Designing a minibinder against a bacterial polymerase nucleotidyl transferase domain-containing protein

Target sequence: MFMPDTLTILRELKQLLQTHFHDDIQDVVLFGSQAAGSARKDSDYDVLIILNKDNYDWKYREHICHLIYELEIEYDILIDMHIISTYELAHTLRGAQPIFINAIRQGIYA

Starting binder, 86 residues: RKLSREEKIRLMKYKIGYYKRVVGNNPEEIIAEAGGDPEIEARLYLFVSALQEVGKRLEEMSDEEAEKNIKFLKDLYKKIFGEDDQ

Co-folded model of the target and the binder:
């Protein structure tokens, strides 16, 4: 089976999400061990999805999860997804958590 | 063709990951949208707890045990969300 590199997979994910959610999807960012080049075989891909959307229900989230699941099966990878809005990043305590700050500062952008 | 044990476990890991993402880090949102239905709330907390336990122990389980636990999760998902998973 042909396996594209990590950045190609990340860009496919962003493109897939933007096809369904358009400009709601601001960024898709790979972080953690896969981004740092320290990943062991079978390590999860830590992915942050940054949304231009303040409110969304669980059905919206479930649709994103389904698209990620399809990609996981296609490439035989496991994705650990995190979602945060631009509002949360700018105005809330959640947006100040190190996991998000470090991902934004040090991650690989699709 | 017949799937190997390793292939079966990998598919189950994808399914568990999907379930974890659906409930996310904020299961409280799902509970709120259920309108405070205590049966849905109880099922959701059971689902989250079972997901963590099955995910942690999946590779230790026999094939029969793993299949039984995945079926349990699938049935519980349907009871919570009113529809089959993907």
């Amino acid at each position: 089976m042909f396996m594209p590199d990590t950045l190609t997979i990340l860009r496919e994910l962003k493109q897939l999400l933007q096809t369904h959610f358009h400009d709601d999807i601001q960024d898709v960012v790979l972080f953690g061990s896969q981004a740092a080049g320290s990943a062991r075989k079978d390590s999860d891909y830590d992915v942050l999805i940054i949304l231009n959307k303040d409110n969304y229900d669980w059905k919206y989230r479930e649709h994103i999860c389904h698209l990620i699941y399809e990609l996981e099966i296609e490439y035989d990878i496991l994705i650990d997804m995190h979602i945060i809005s631009t509002y949360e990043l700018a105005h809330t305590l959640r947006g100040a958590q190190p996991i998000f700050i470090n991902a934004i500062r040090q991650g690989i952008y699709a | 063709r017949k799937l190997s044990r390793e292939e079966k476990i990998r598919l189950m890991k994808y399914k568990i990951g999907y379930y974890k993402r659906v409930v996310g880090n904020n299961p409280e949102e799902i509970i709120a949208e259920a309108g405070g239905d205590p049966e849905i709330e109880a099922r959701l907390y059971l689902f989250v707890s079972a997901l963590q336990e099955v995910g942690k122990r999946l590779e230790e389980m026999s094939d029969e045990e793993a299949e039984k636990n995945i079926k349990f999760l699938k049935d519980l998902y349907k009871k919570i969300f009113g529809e089959d998973d993907q």

The site centred on a target helix bearing Trp58, Arg61, Glu62, Cys65, His66, Tyr69, Glu72 and Ile73, together with loop residue Asp76 and strand residues Leu78, Ile79 and Met81. The binder's first helix lay along this surface, while its second and fourth helices met Trp58. All structures and binding outcomes here were computed, and no affinity measurement supports them. Each round altered the template, meaning the best design up to that point.

Round 1. Against the starting template, the Tyr14Trp variant lost on predicted affinity. In the binder's first helix, Tyr14 had rested against target Tyr69, Glu72, Ile73 and Leu78 and hydrogen-bonded to Asp76. The variant could not be placed reliably, perhaps because the indole was too bulky.

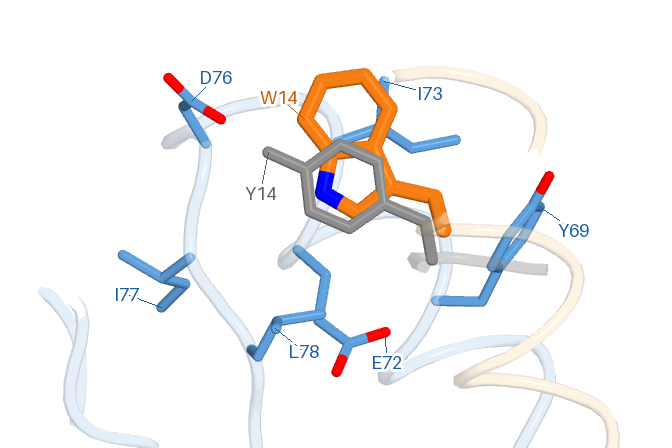
Tyr14Trp beside target Tyr69, Ile73 and Asp76, with the old side chain gray, the new one orange and target residues blue. Each close-up shows one of several predicted models, with close polar atoms joined by dashes; the description keeps to bonds found in a majority of the models.

Round 2. Swapped in together, Tyr14Ile and Glu33Asp boosted predicted binding and were carried forward. Ile14 gave up target Asp76 but kept the other neighbours, a largely nonpolar patch suited to a branched hydrocarbon. In the second helix, Asp33 still hydrogen-bonded to target Trp58 and escaped the close like-charge approach to Asp57. Either substitution could have helped.

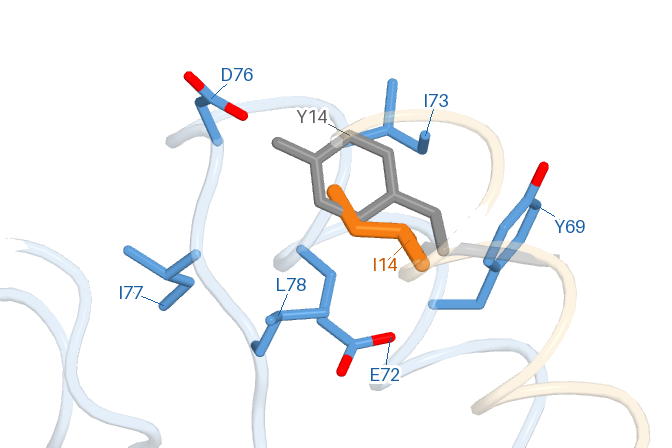
Tyr14Ile among target Tyr69, Glu72, Ile73 and Leu78.

Round 3. With Lys15Ala and Tyr18Arg, the modelled interaction was severely undermined, and no dependable pose emerged. Lys15 had hydrogen-bonded to target Tyr69, while Tyr18 had lain across Cys65, His66 and Tyr69 and bonded to Glu62. Alanine lacked the reach and arginine the aromatic ring, but their effects could not be separated.

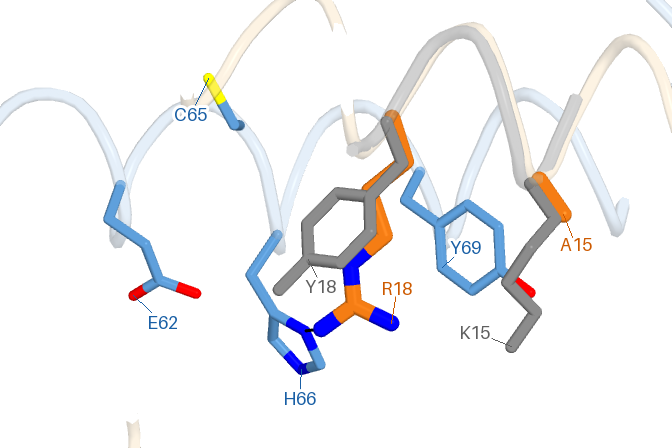
Lys15Ala and Tyr18Arg near target Glu62, His66 and Tyr69.

Round 4. Arg21Leu was predicted to reduce affinity sharply, leaving the pose uncertain. From the first helix, Arg21 had formed a salt bridge with target Glu72, bonded to the backbone of Cys65 and Ile79, and touched Ile68 and Met81. Leucine could offer nonpolar contact but neither charge nor side-chain hydrogen bonds.

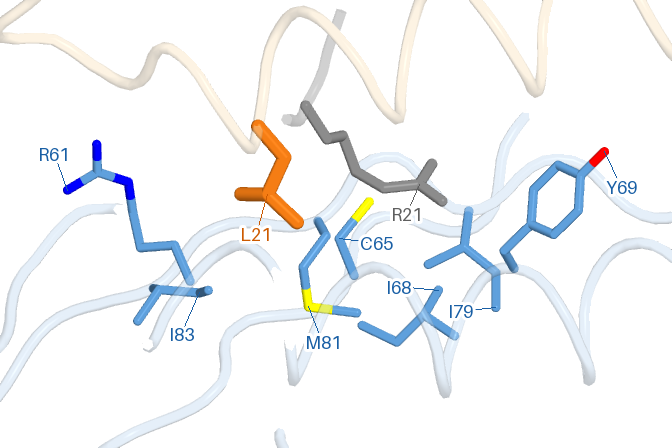
Arg21Leu near target Cys65, Ile68, Ile79 and Met81.

Round 5. Predicted engagement by the Ile14Val, Glu29Lys variant waned. Valine kept isoleucine's neighbours, though with less surface to offer. In the second helix, Lys29 touched target Asp57 instead of bonding to the Trp58 backbone, and binder Ile30 also lost Trp58. The cost may have arisen at either position.

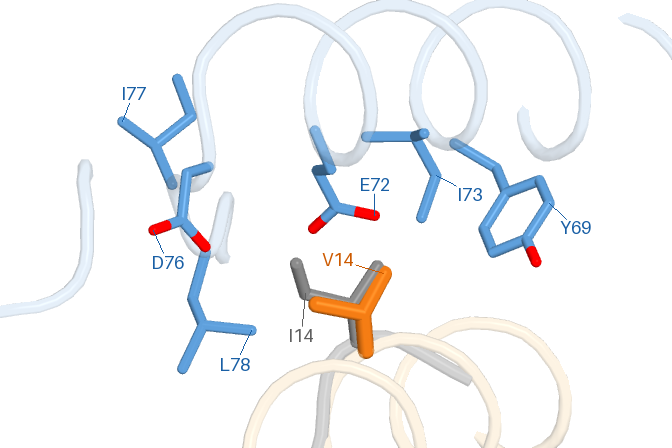
Ile14Val beside target Tyr69, Ile73 and Leu78.

Round 6. Against the template, the Arg21Trp variant lost heavily on predicted affinity and found no convincing pose. A rigid, neutral indole presumably could not replace the flexible cation linking target Glu72 and the Ile79 backbone.

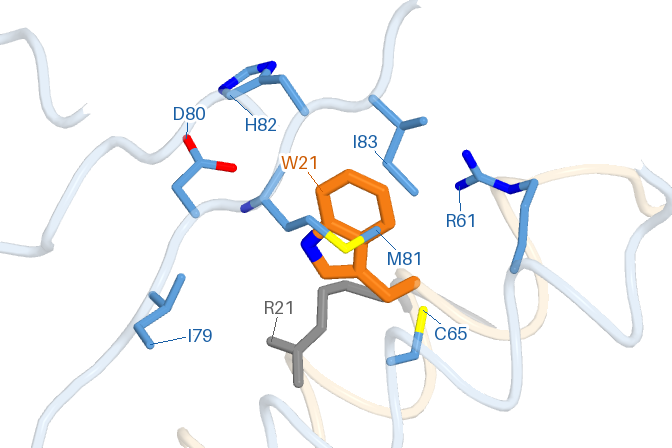
Arg21Trp, laid onto the earlier design's pose, near target Cys65, Ile79 and Met81.

Round 7. Together, Tyr18Trp and Arg21His impaired predicted binding. Trp18 retained target Cys65 and Tyr69 but lost His66 and the hydrogen bond to Glu62. The shorter His21 bonded to the target's Met81 backbone, giving up Glu72 and Ile79. Both positions thus shed polar partners, and either could have been responsible.

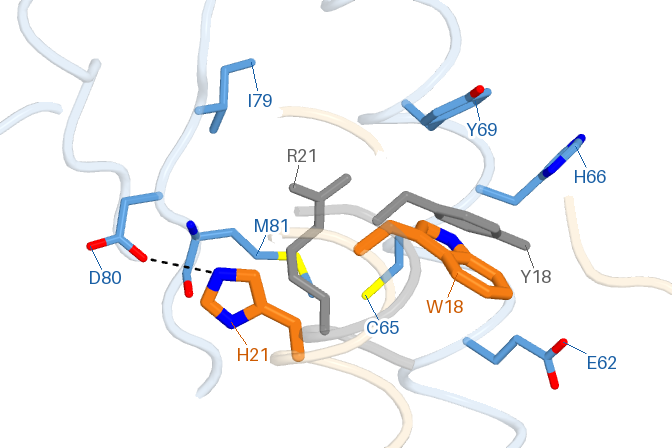
Tyr18Trp and Arg21His near target Glu62, Cys65, Tyr69 and Met81.

Round 8. With Tyr77Phe and Phe81Trp, both in the fourth helix, the modelled interaction was reinforced, and this variant became the template. Phe77 settled against target Glu62, which the tyrosine had only grazed. Trp81 kept the contact with target Trp58 and extended to Glu62, while binder Ala34 also reached Trp58. Fuller aromatic coverage plausibly helped, although neither substitution was tested alone.

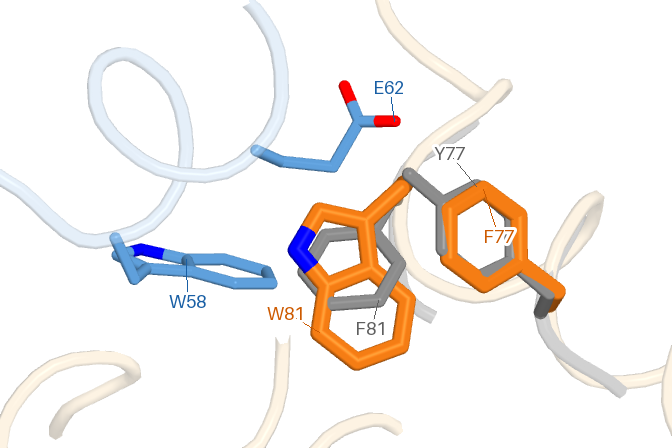
Tyr77Phe and Phe81Trp beside target Trp58 and Glu62, with the old binder laid onto the new pose.

Round 9. Arg21Lys was predicted to enhance affinity and was kept. Lysine preserved the salt bridge to target Glu72 and the bond to the Ile79 backbone while releasing Ile68. Elsewhere, binder Asp33 gained a bond to the Trp58 backbone. The retained charge probably explained why lysine was tolerated, but its advantage was less clear.

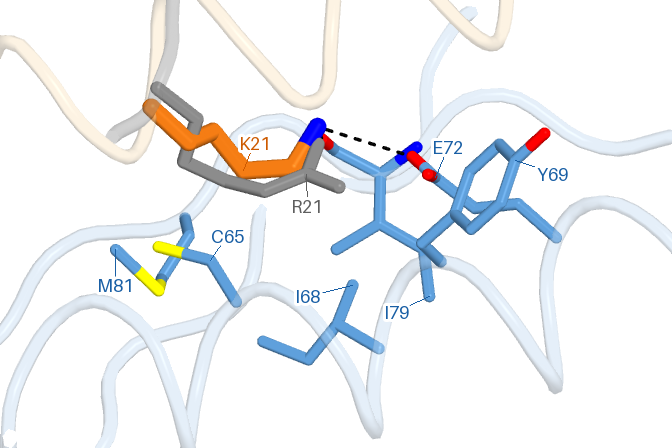
Arg21Lys among target Cys65, Ile68, Glu72 and Ile79.

Round 10. Predicted engagement by the Pro27Ala variant fell steeply. Neither residue made a lasting target contact from this second-helix position, yet the binder's hydrogen bonds from Lys21 to target Arg61 and from Asp33 to Trp58 vanished as other contacts formed. Proline's rigidity may have helped to position the helix.

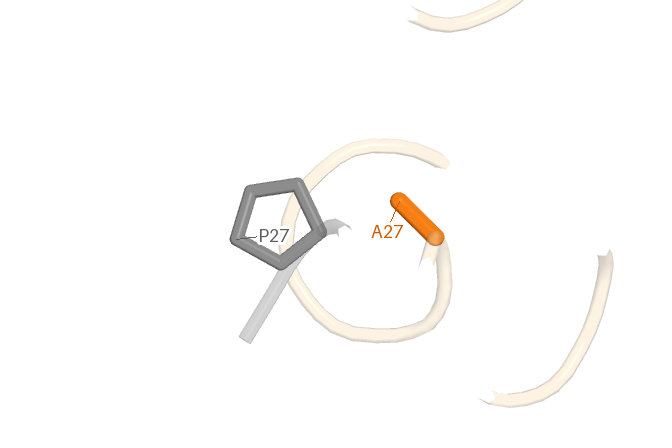
Pro27Ala, with the old binder laid onto the new pose and no target residue close enough to draw.

Round 11. The Gly24Ser variant lost badly on predicted affinity. In the loop after the first helix, glycine had brushed target Arg61, whereas serine held no consistent contact. Binder Ile30 and Ala34 came away from target Trp58, suggesting that the turn needed a backbone shape that glycine adopts most easily.

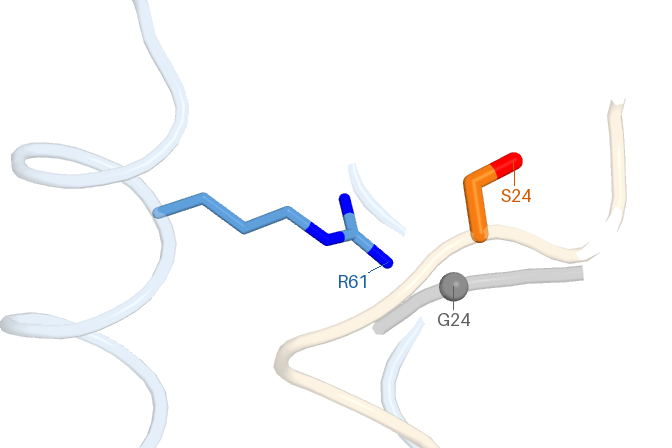
Gly24Ser near target Arg61.

Round 12. Swapped into the template, Glu83Tyr boosted predicted binding and was retained. In the binder's tail, Glu83 had by now come close to the like-charged target Glu62. Tyrosine hydrogen-bonded to that carboxylate and lay against it and His66, apparently turning a repulsion into an attraction.

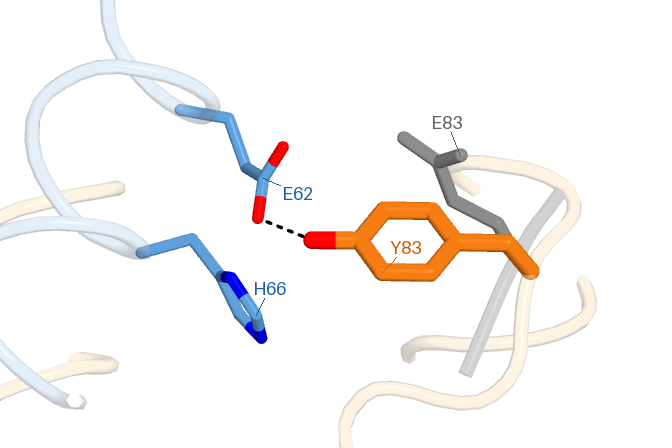
Glu83Tyr beside target Glu62 and His66.

Round 13. With Lys13Glu and Asp33Lys, the modelled interaction was greatly undermined. In the first helix, either residue at position 13 only skimmed target Leu78. Lys33 stayed against target Asp57 and Trp58 but formed no salt bridge, and binder Ala34 lost Trp58. These modest shifts did not explain so large a drop.

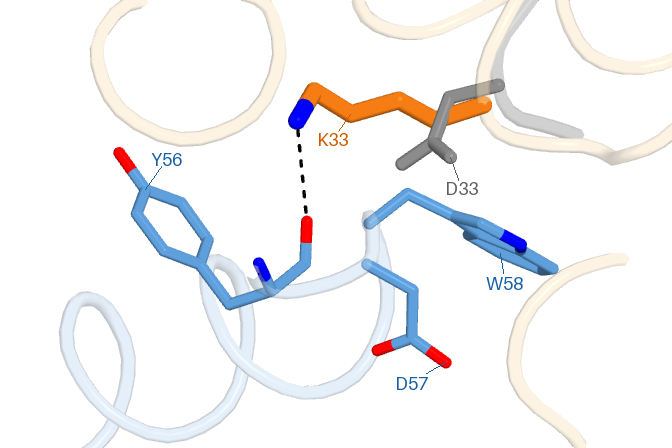
Asp33Lys near target Tyr56, Asp57 and Trp58.

Round 14. Gln86Tyr was predicted to reduce affinity. The binder's last residue exchanged a glancing touch on target Tyr69 for contact with His66. However, binder Lys15 lost its bond to Tyr69, and Asp33 its bond to Trp58, which may have outweighed the gain.

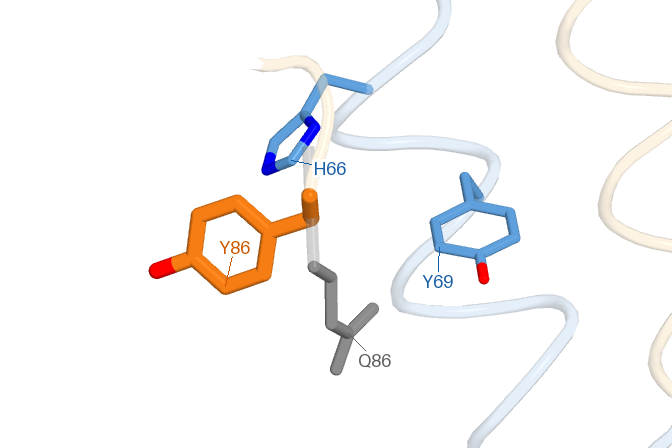
Gln86Tyr near target His66 and Tyr69.

Round 15. Predicted engagement by the Lys21Gln variant weakened. Glutamine kept the bond to the target's Ile79 backbone and added one to Asp80, but lost Cys65 and the Glu72 salt bridge. Neutral hydrogen bonding seemed a poor replacement for positive charge.

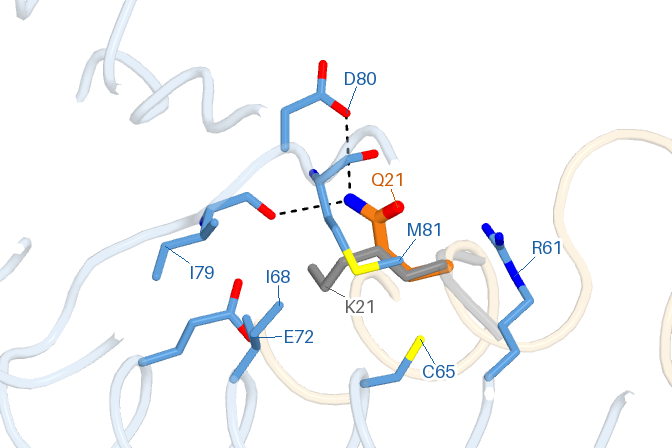
Lys21Gln among target Cys65, Glu72, Ile79 and Asp80.

Round 16. The Lys15Met variant fell far behind the template on predicted affinity. Methionine still lay against target Tyr69 but, lacking the amine, lost the hydrogen bond. Binder Arg10 and Val22 also left target Leu78 and Cys65, respectively, so that bond may have helped to seat the first helix.

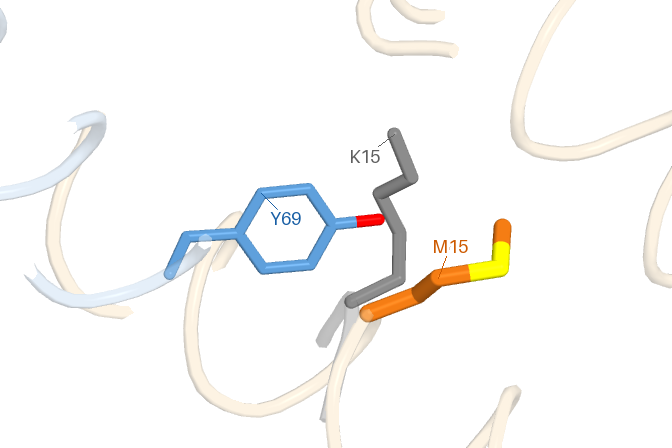
Lys15Met beside target Tyr69.

Round 17. Together, Lys15Gly and Trp81Phe drastically impaired predicted binding, and no trustworthy pose remained. Glycine removed the side chain holding target Tyr69 and may have loosened the helix, while phenylalanine offered less surface to Trp58 and Glu62. Earlier templates had docked with Phe81, making glycine the likelier, though unproven, cause.

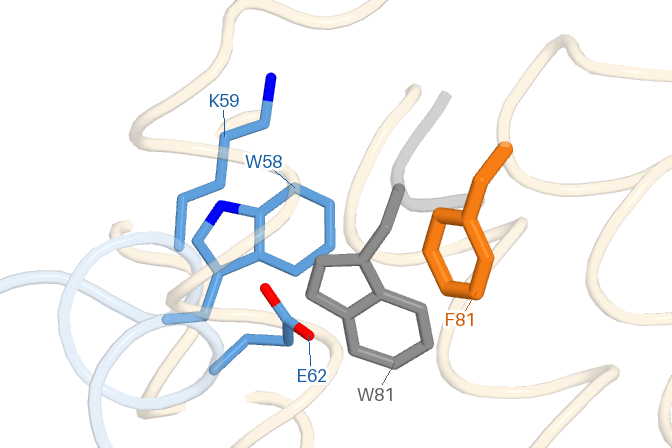
Trp81Phe, laid onto the earlier design's pose, near target Trp58, Lys59 and Glu62.

Round 18. With Ile14Trp and Tyr18Thr, the modelled interaction was badly undermined and its geometry became uncertain. Tryptophan again put bulk beside target Ile73 and Leu78, while threonine was probably too short to span Glu62 and Tyr69 as tyrosine had. Both could have contributed.

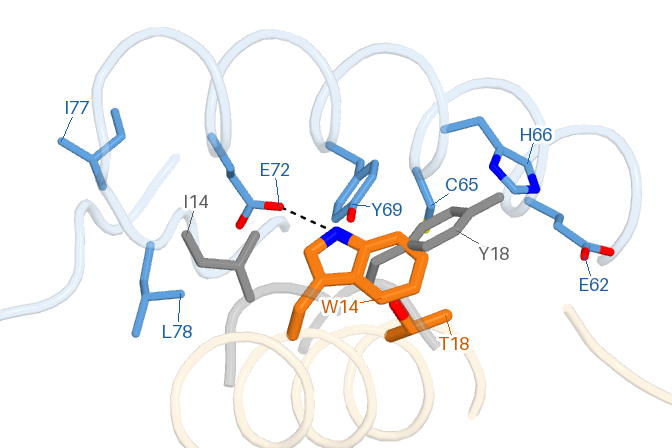
Ile14Trp and Tyr18Thr near target Glu62, Tyr69 and Leu78.

Round 19. Gly24Tyr was predicted to lower affinity. The ring made fuller contact with target Arg61 than glycine had, but binder Lys15 lost its bond to Tyr69. Since the much smaller serine had also fared poorly, loop geometry seemed a likelier cause than bulk.

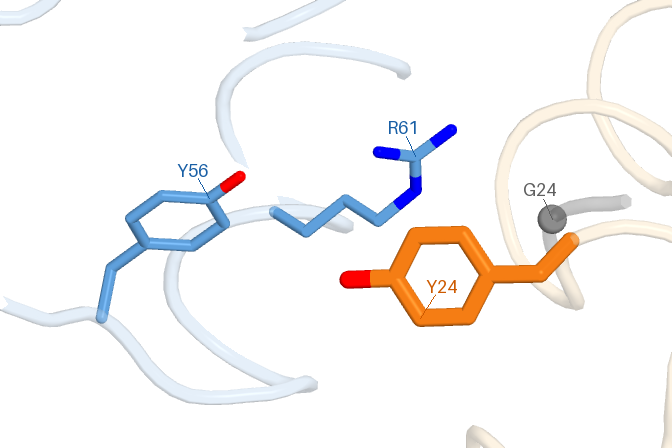
Gly24Tyr near target Tyr56 and Arg61.

The best design overall came from round 12 and carried Tyr14Ile, Arg21Lys, Glu33Asp, Tyr77Phe, Phe81Trp and Glu83Tyr. It was predicted to bind far better than the starting design, and its interface was modelled with confidence.

Final sequence: RKLSREEKIRLMKIKIGYYKKVVGNNPEEIIADAGGDPEIEARLYLFVSALQEVGKRLEEMSDEEAEKNIKFLKDLFKKIWGYDDQ

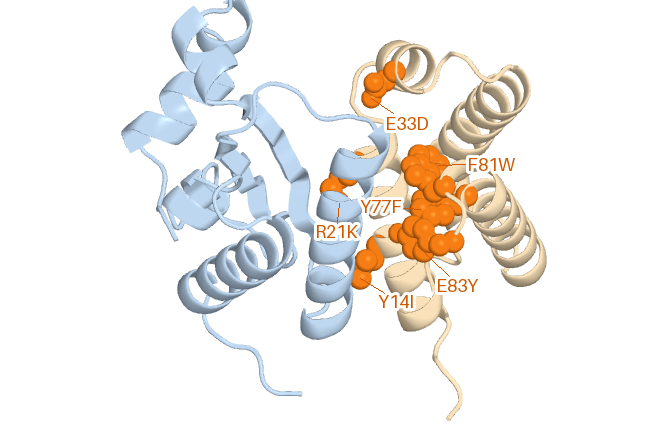
The whole final complex, with the target pale blue, the binder pale orange and side chains that differ from the start as orange spheres.

Along the binder's first helix, the predictions favored a medium-sized hydrophobic residue such as Ile14 against target Ile73 and Leu78, and a long hydrogen-bond donor, Lys15, at Tyr69. They also favored Tyr18, whose ring covered the target helix while bonding to Glu62, and a flexible cation at position 21, preferably lysine, for Glu72 and the Ile79 backbone. Binder Arg10 paired with target Asp76 but was never varied.

Around target Trp58 and Glu62, the favored design supplied the aromatic residues Phe77, Trp81 and Tyr83, with Ile30, Asp33 and Ala34 also enclosing Trp58. The predictions argued against tryptophan at binder position 14, neutral residues at 15 or 21, and an acid at 83 facing target Glu62. They also favored leaving Gly24 and Pro27 alone, since these appeared to shape the binder despite making little or no target contact.